Interviewer: How does a helical binder grip a site that mixes strand backbone, hydrophobic side chains and charges of both signs? Any polar group it covers loses water and needs a new partner. The target is D-ribose pyranase, and the design is an 89-residue minibinder.

The target sequence is: MRRSGLWHPRLAALAAGLGHGDLLVVADAGLPVPRGVEVVDLAVARGEPGLLTVLRPILAELIVEHATLAAELTDRKLIDEITAQLGDIAVTWTTHDELKQQTAGAAAVVRTGEDTPFSNVVLRAGVAF

The starting binder is: SNQIRNMIKQLLEILKRVAGKFPNPKDAEKGIKLAEELLKGEDSYEEAIKKLEEIQKIVEQLPPSKDATVAKAIVAYLIDDFKDLLAAQ

Co-folded model of the target and the binder:
Amino acid sequence: MRRSGLWHPRLAALAAGLGHGDLLVVADAGLPVPRGVEVVDLAVARGEPGLLTVLRPILAELIVEHATLAAELTDRKLIDEITAQLGDIAVTWTTHDELKQQTAGAAAVVRTGEDTPFSNVVLRAGVAF
Amino acid sequence: SNQIRNMIKQLLEILKRVAGKFPNPKDAEKGIKLAEELLKGEDSYEEAIKKLEEIQKIVEQLPPSKDATVAKAIVAYLIDDFKDLLAAQ
């Protein structure tokens, strides 16, 4: 059992194994996931775990060069908290339909219990160098 | 903030991309000019809100599209963000 970082074995493996340009989606409870895309389903109950609870340790371990958010996300407090965790990571806003299209090419989708509509975050893995 | 600046950059890129879709070409020119001014970062919060409210009226003229959806969302978010910043002074 590690003192810090990602304790979840599959999440730790994804963070270590994603290549430059690979996509990891941190999803709300409702995002449809296309057949053939791996889902790491963490949802326990409505709202649990929240999106931010899952996003934080992923961002601590994965080098992210870019993030995509849906323009249909209107929860201002949640937007502010997501962007605060992202820091200087560049963000593109797109439609939810376009975000769903990106999900088809994702290395994996991490399903949370987040029940705020349209709160999905698409992370693009970067490089340290 | 850096994220506000990035959102204004995306708004400007969208306005340039959809410039030909405005019923009145002068609305495209005005929207682009206002977004370029916002990007300079020299406006007071109150001035920024006024410019964004003008851009909001302009983007409402766009026919339905993915770009129109994103532009409207960005403008609405930025207006609310600057209003919060103004209120915190």

Designer: The binder's first helix lies along the target's loop and strand from Gly87 to Trp93, while its fourth reaches from target Glu98 across to Arg76. All structures and binding effects here are computed rather than measured, and may be mistaken.

Interviewer: What happens with Gln10Asn in the binder's first helix and Asp81Pro in its fourth?

Designer: The modelled interface deteriorates sharply, and the mutant has no reliable placement. Binder Gln10 originally rests against target Thr92 and Trp93 and hydrogen-bonds to the Trp93 backbone, while binder Asp81 forms a salt bridge with target Arg76. Asparagine may be too short, and proline removes the charge and tends to break helices. Either could be responsible.

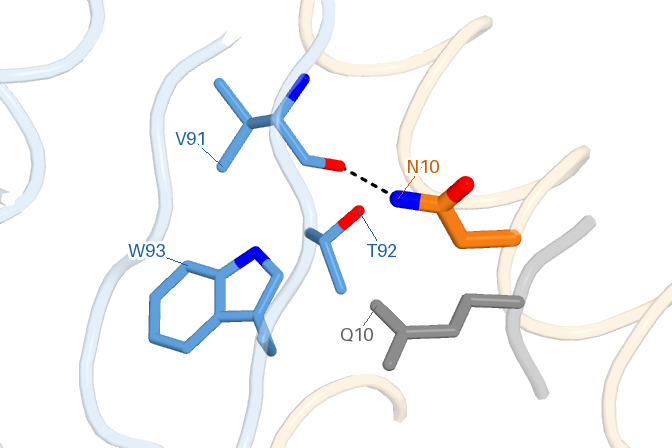
Gln10Asn beside target Val91, Thr92 and Trp93, with the old side chain gray, the new one orange and target residues blue. Only one of the repeated predictions is pictured each time, with dashes for its possible hydrogen bonds; the discussion ignores those that don't recur across predictions.

Interviewer: What about Gln3Ser with Val70Ser, on the same two helices?

Designer: Together they greatly impair predicted binding. Binder Gln3 normally hydrogen-bonds to the backbone of target Gly87 and Ile89, and binder Val70 sits against target Trp93 and Thr94. Serine offers less reach and less hydrophobic surface, which may be why no convincing bound arrangement emerges.

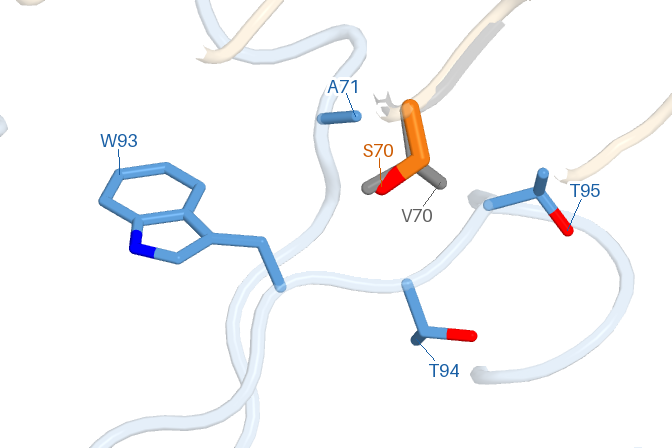
Val70Ser, laid onto the earlier design's pose, near target Ala71, Trp93, Thr94 and Thr95.

Interviewer: And the binder mutations Asn6Lys and Asp80Glu?

Designer: The modelled interface deteriorates. In the first helix, Asn6 only grazes target Ala90, whereas lysine lies against it and hydrogen-bonds to the target's Asp88 backbone. Binder Gln3 also gains contact with target Val91. In the fourth helix, however, the backbone hydrogen bond from binder Asp80 to target Arg76 gives way to a faint touch. That loss may outweigh the gains, though the mutations aren't separated.

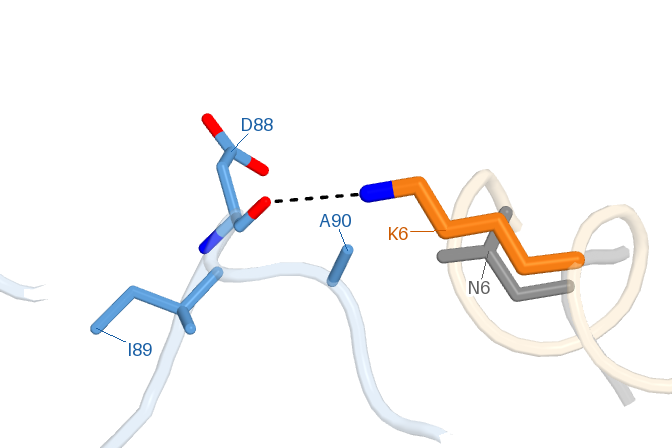
Asn6Lys beside target Asp88, Ile89 and Ala90.

Interviewer: How does Ala73Val, in the fourth helix, fare alone?

Designer: It severely impairs predicted binding. The binder's alanine nestles against target Ala71, and with valine the complex has no dependable pose. Valine branches right beside the backbone, so it may crowd this close approach or suit the helix poorly.

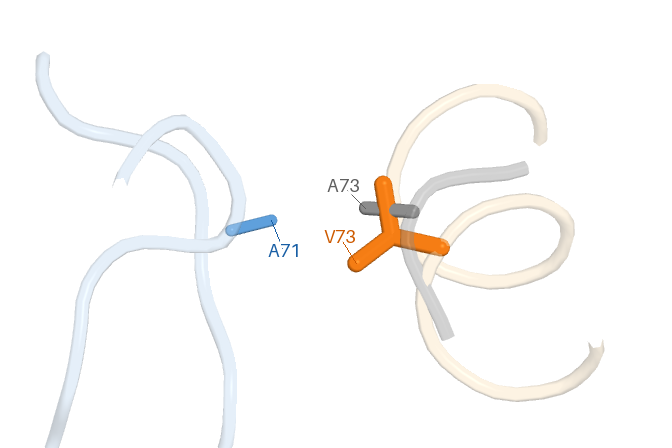
Ala73Val next to target Ala71.

Interviewer: One turn along that helix, what does Tyr77Phe do?

Designer: The modelled interface deteriorates. Binder Tyr77 leans on target Arg76 and Ile79 and hydrogen-bonds to the target's Asp80. Phenylalanine, lacking the hydroxyl, keeps Ile79 and picks up target Trp93, but loses that bond and the Arg76 contact. This suggests that a well-placed polar tip is useful here.

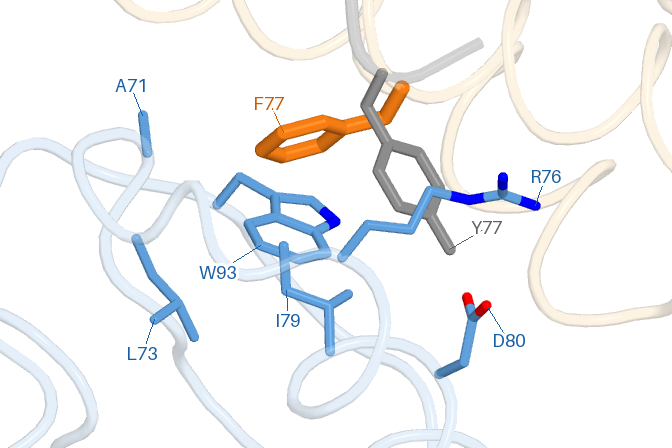
Tyr77Phe among target Arg76, Ile79, Asp80 and Trp93.

Interviewer: Suppose Ala73Ile comes with Tyr77His?

Designer: That pair impairs predicted binding. Isoleucine keeps the contact with target Ala71, and histidine trades tyrosine's partners for target Trp93 and a hydrogen bond to the target's Leu73 backbone. Meanwhile binder Gln10 loses target Thr92, and binder Val70 loses Trp93. Since isoleucine is accommodated in this combination, bulk and branching alone cannot explain the valine result.

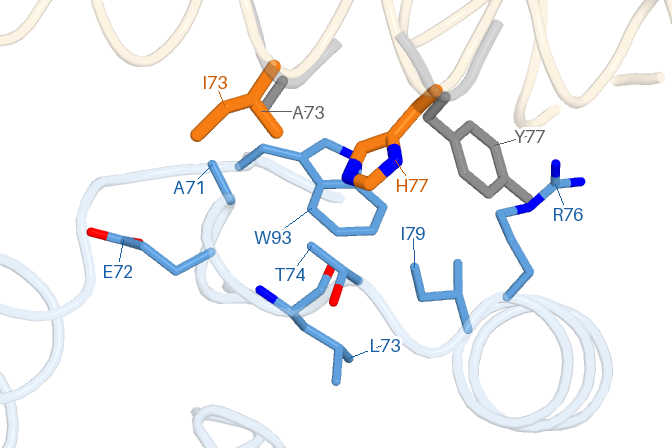
Ala73Ile and Tyr77His near target Ala71, Leu73, Arg76 and Trp93.

Interviewer: What about Lys66Ser, near the start of the fourth helix?

Designer: The modelled interface improves, and this mutant replaces the starting design as the running best. Binder Lys66 lies against target Thr95 and Glu98, forming a salt bridge with the latter, while serine scarcely reaches either. The contacts don't explain the gain. Possibly an exposed salt bridge repays too little for immobilizing a long, hydrated side chain.

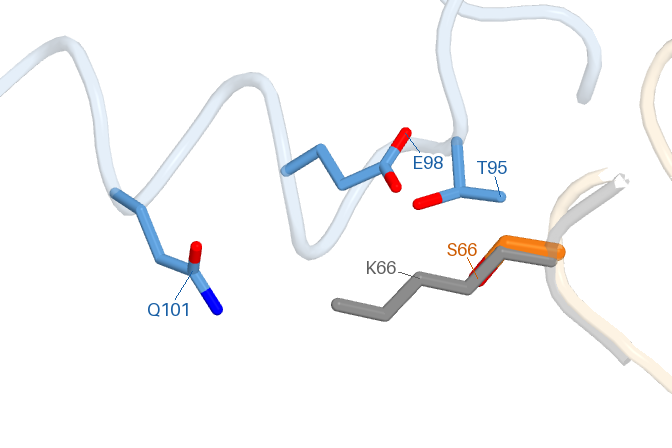
Lys66Ser beside target Thr95, Glu98 and Gln101.

Interviewer: From there, what follows from Ser66Ile plus Asp81Arg?

Designer: Predicted binding is heavily impaired. Isoleucine restores close contact with target Thr95 and Glu98, but arginine gives up the salt bridge to target Arg76 and only brushes the target's Asp80. Putting a positive charge near Arg76 is a plausible cause, although isoleucine may contribute too.

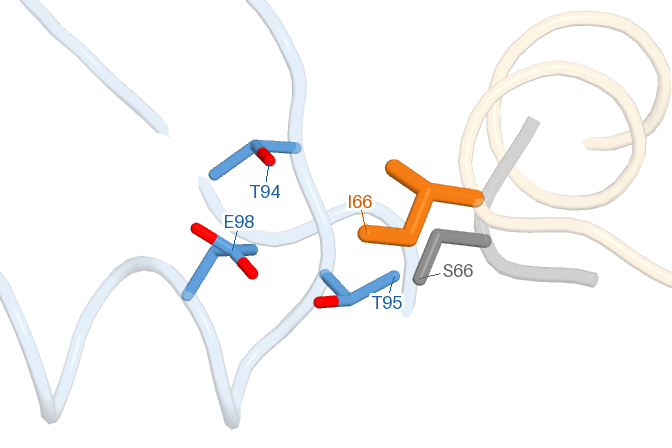
Ser66Ile beside target Thr94, Thr95 and Glu98.

Interviewer: And Tyr77Lys with Phe82Tyr, both in the fourth helix?

Designer: The modelled interface improves greatly, so both join Ser66 in the running best. In place of tyrosine's contacts with target Arg76, Ile79 and Asp80, lysine runs along target Trp93 and hydrogen-bonds to the backbone of target Ala71 and Leu73. Its carbon chain suits an aromatic face, and its ammonium tip suits a loop's carbonyls. Binder residue 82 makes no lasting target contact in either form, so lysine looks the likelier contributor, but this mutant doesn't isolate it.

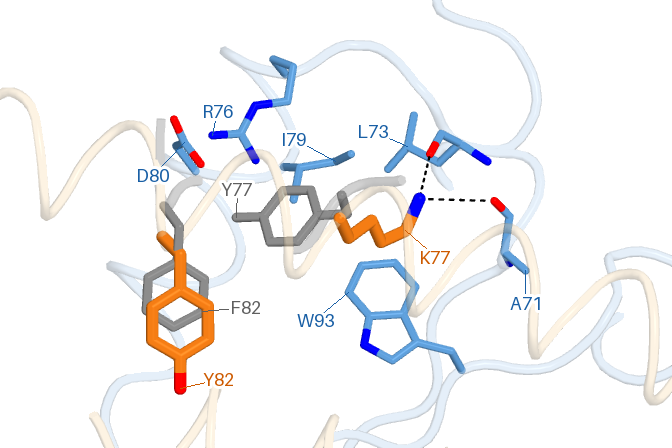
Tyr77Lys and Phe82Tyr with target Ala71, Leu73, Arg76, Ile79, Asp80 and Trp93.

Interviewer: How does Lys77Asn compare with that?

Designer: It impairs predicted binding. Asparagine still touches target Trp93, but hydrogen-bonds to target Arg76 instead of the loop backbone, and binder Gln10 loses its packing against Trp93. Polarity alone seems insufficient, so lysine's reach and charge probably matter.

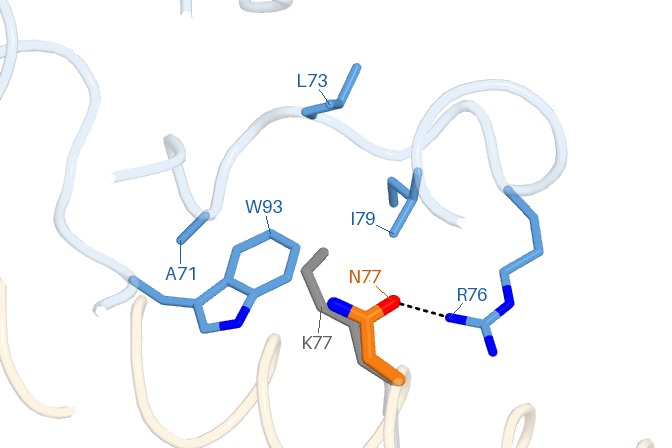
Lys77Asn among target Ala71, Leu73, Arg76 and Trp93.

Interviewer: What of Ser66Ala together with Lys77Glu?

Designer: The modelled interface deteriorates badly. Alanine, like serine, hardly meets target Thr95 and Glu98. Glutamate stays against target Trp93, but cannot donate hydrogen bonds to the loop and brings its negative charge near the target's Asp80. Packing also disappears between binder Gln10 and Trp93, and between binder Thr69 and target Thr95. The chemistry points toward glutamate without clearing alanine.

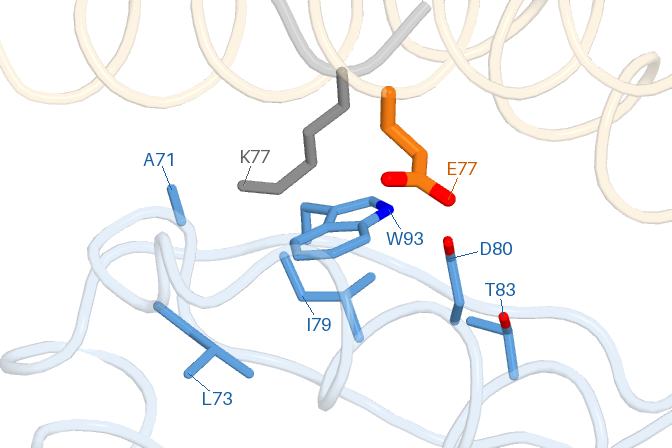
Lys77Glu among target Ala71, Leu73, Asp80 and Trp93.

Interviewer: Back on the first helix, what does Gln10Phe do?

Designer: It drastically impairs predicted binding, leaving the binder's position uncertain. Glutamine both fits against target Thr92 and Trp93 and bonds to the strand's backbone. A phenyl ring cannot make that bond and may be too bulky. The earlier asparagine mutant, though it also carries a proline, is consistent with a need for an amide at this particular reach.

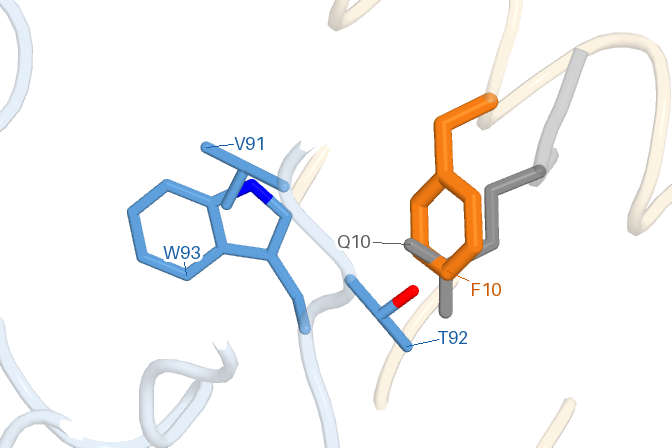
Gln10Phe beside target Val91, Thr92 and Trp93.

Interviewer: And Lys26Glu, in the second helix?

Designer: Predicted binding is essentially unchanged, and the running best keeps lysine. Neither side chain engages the target steadily, which probably explains why reversing the charge matters so little.

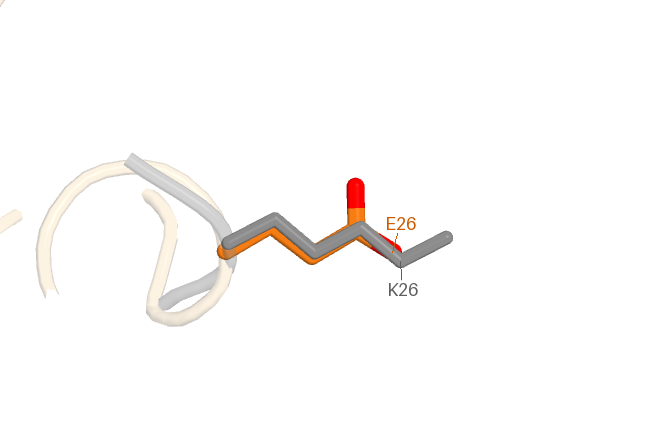
Lys26Glu, with no target residue close enough to be drawn.

Interviewer: What happens when Gln3Glu is paired with Asp84Glu, near opposite ends of the chain?

Designer: The modelled interface deteriorates. Binder Glu3 hydrogen-bonds to target Thr83 instead of the Gly87 and Ile89 backbone, perhaps because it lacks glutamine's hydrogen-bond donor. Binder Glu84 behaves like the aspartate, bridging to target Arg76 while sitting near the target's like-charged Asp80. The visible change is at position 3, but either mutation could carry a cost.

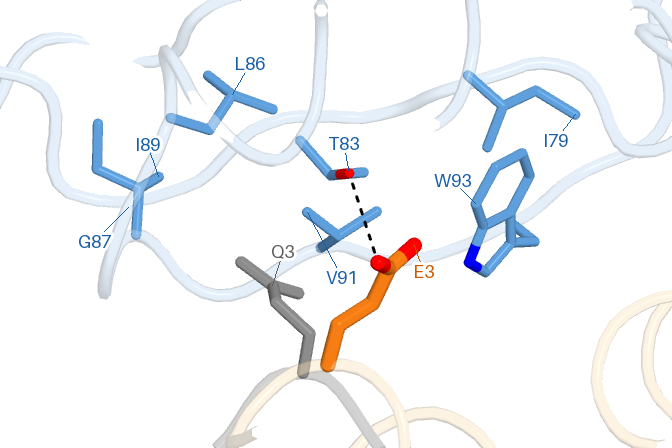
Gln3Glu near target Thr83, Gly87 and Ile89.

Interviewer: How about Glu13Gln, in the first helix?

Designer: The modelled interface stays about the same, and the mutation isn't carried forward. Neither the acid nor the amide has a persistent partner on the target, so this charge appears dispensable.

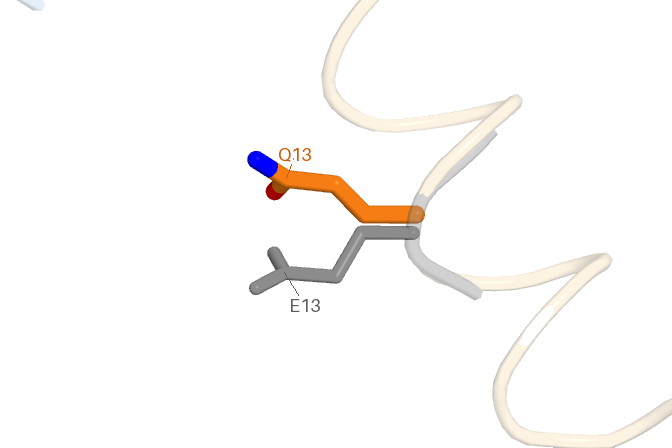
Glu13Gln, with no target residue near enough to show.

Interviewer: And Gln3Ser combined with Lys77Arg?

Designer: They strongly impair predicted binding. Serine loses glutamine's hold on the target's Gly87 and Ile89 backbone and finds no steady replacement. Arginine rests on target Ile79, abandoning lysine's contacts with target Ala71, Leu73 and Trp93, and the salt bridge from binder Asp81 to target Arg76 also goes. Positive charge alone doesn't reproduce lysine's fit in this mutant, though the damage can't be divided between the mutations.

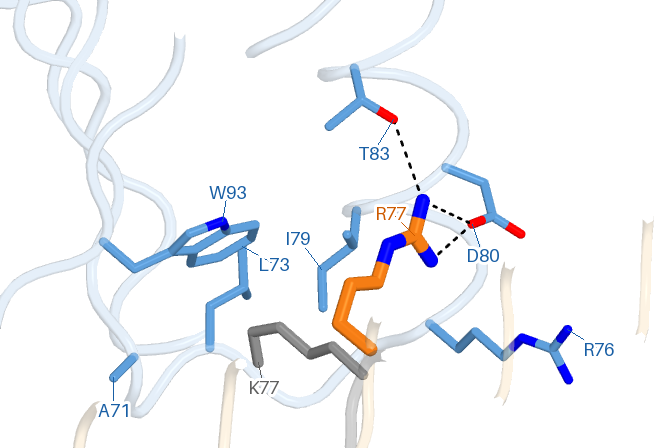
Lys77Arg among target Ala71, Leu73, Arg76, Ile79 and Trp93.

Interviewer: Which design comes out best overall?

Designer: The one carrying Lys66Ser, Tyr77Lys and Phe82Tyr. Its interface is confidently modelled and greatly improved over the start.

Its sequence is: SNQIRNMIKQLLEILKRVAGKFPNPKDAEKGIKLAEELLKGEDSYEEAIKKLEEIQKIVEQLPPSSDATVAKAIVAKLIDDYKDLLAAQ

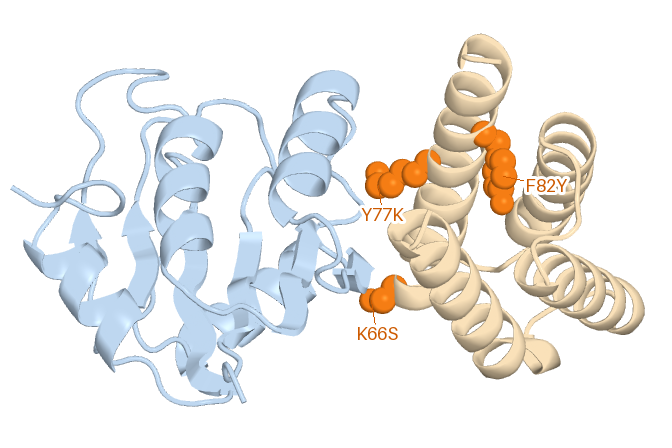
The whole final complex, target pale blue and binder pale orange, with the side chains changed by Lys66Ser, Tyr77Lys and Phe82Tyr as orange spheres.

Interviewer: So what does this target want from a binder?

Designer: The predictions favor packing around target Trp93, flanked by hydrogen bonds to the target's backbone. Binder Met7, Val70 and Ile74 supply hydrophobic surface for that tryptophan, while binder Thr69 meets target Thr95 and a small Ala73 fits against target Ala71. Glutamines at binder positions 3 and 10 reach the backbone of loop and strand. Lysine at 77 does both jobs, lying on Trp93 while bonding to the target's Ala71 and Leu73 backbone. Farther along, binder Asp80 rests against target Arg76, and binder Asp81 and Asp84 pair with its charge. At binder position 66, serine is preferred to lysine despite touching less.

The single mutations argue against phenylalanine at binder position 10, valine at 73, and phenylalanine or asparagine at 77. Less directly, the paired ones discourage serine at 3 or 70, glutamate at 3 or 77, arginine at 77, and removing the acid at 81. What the predictions favor most is a side chain with the length and polar tip to meet the target's backbone while leaving the packing around Trp93 intact.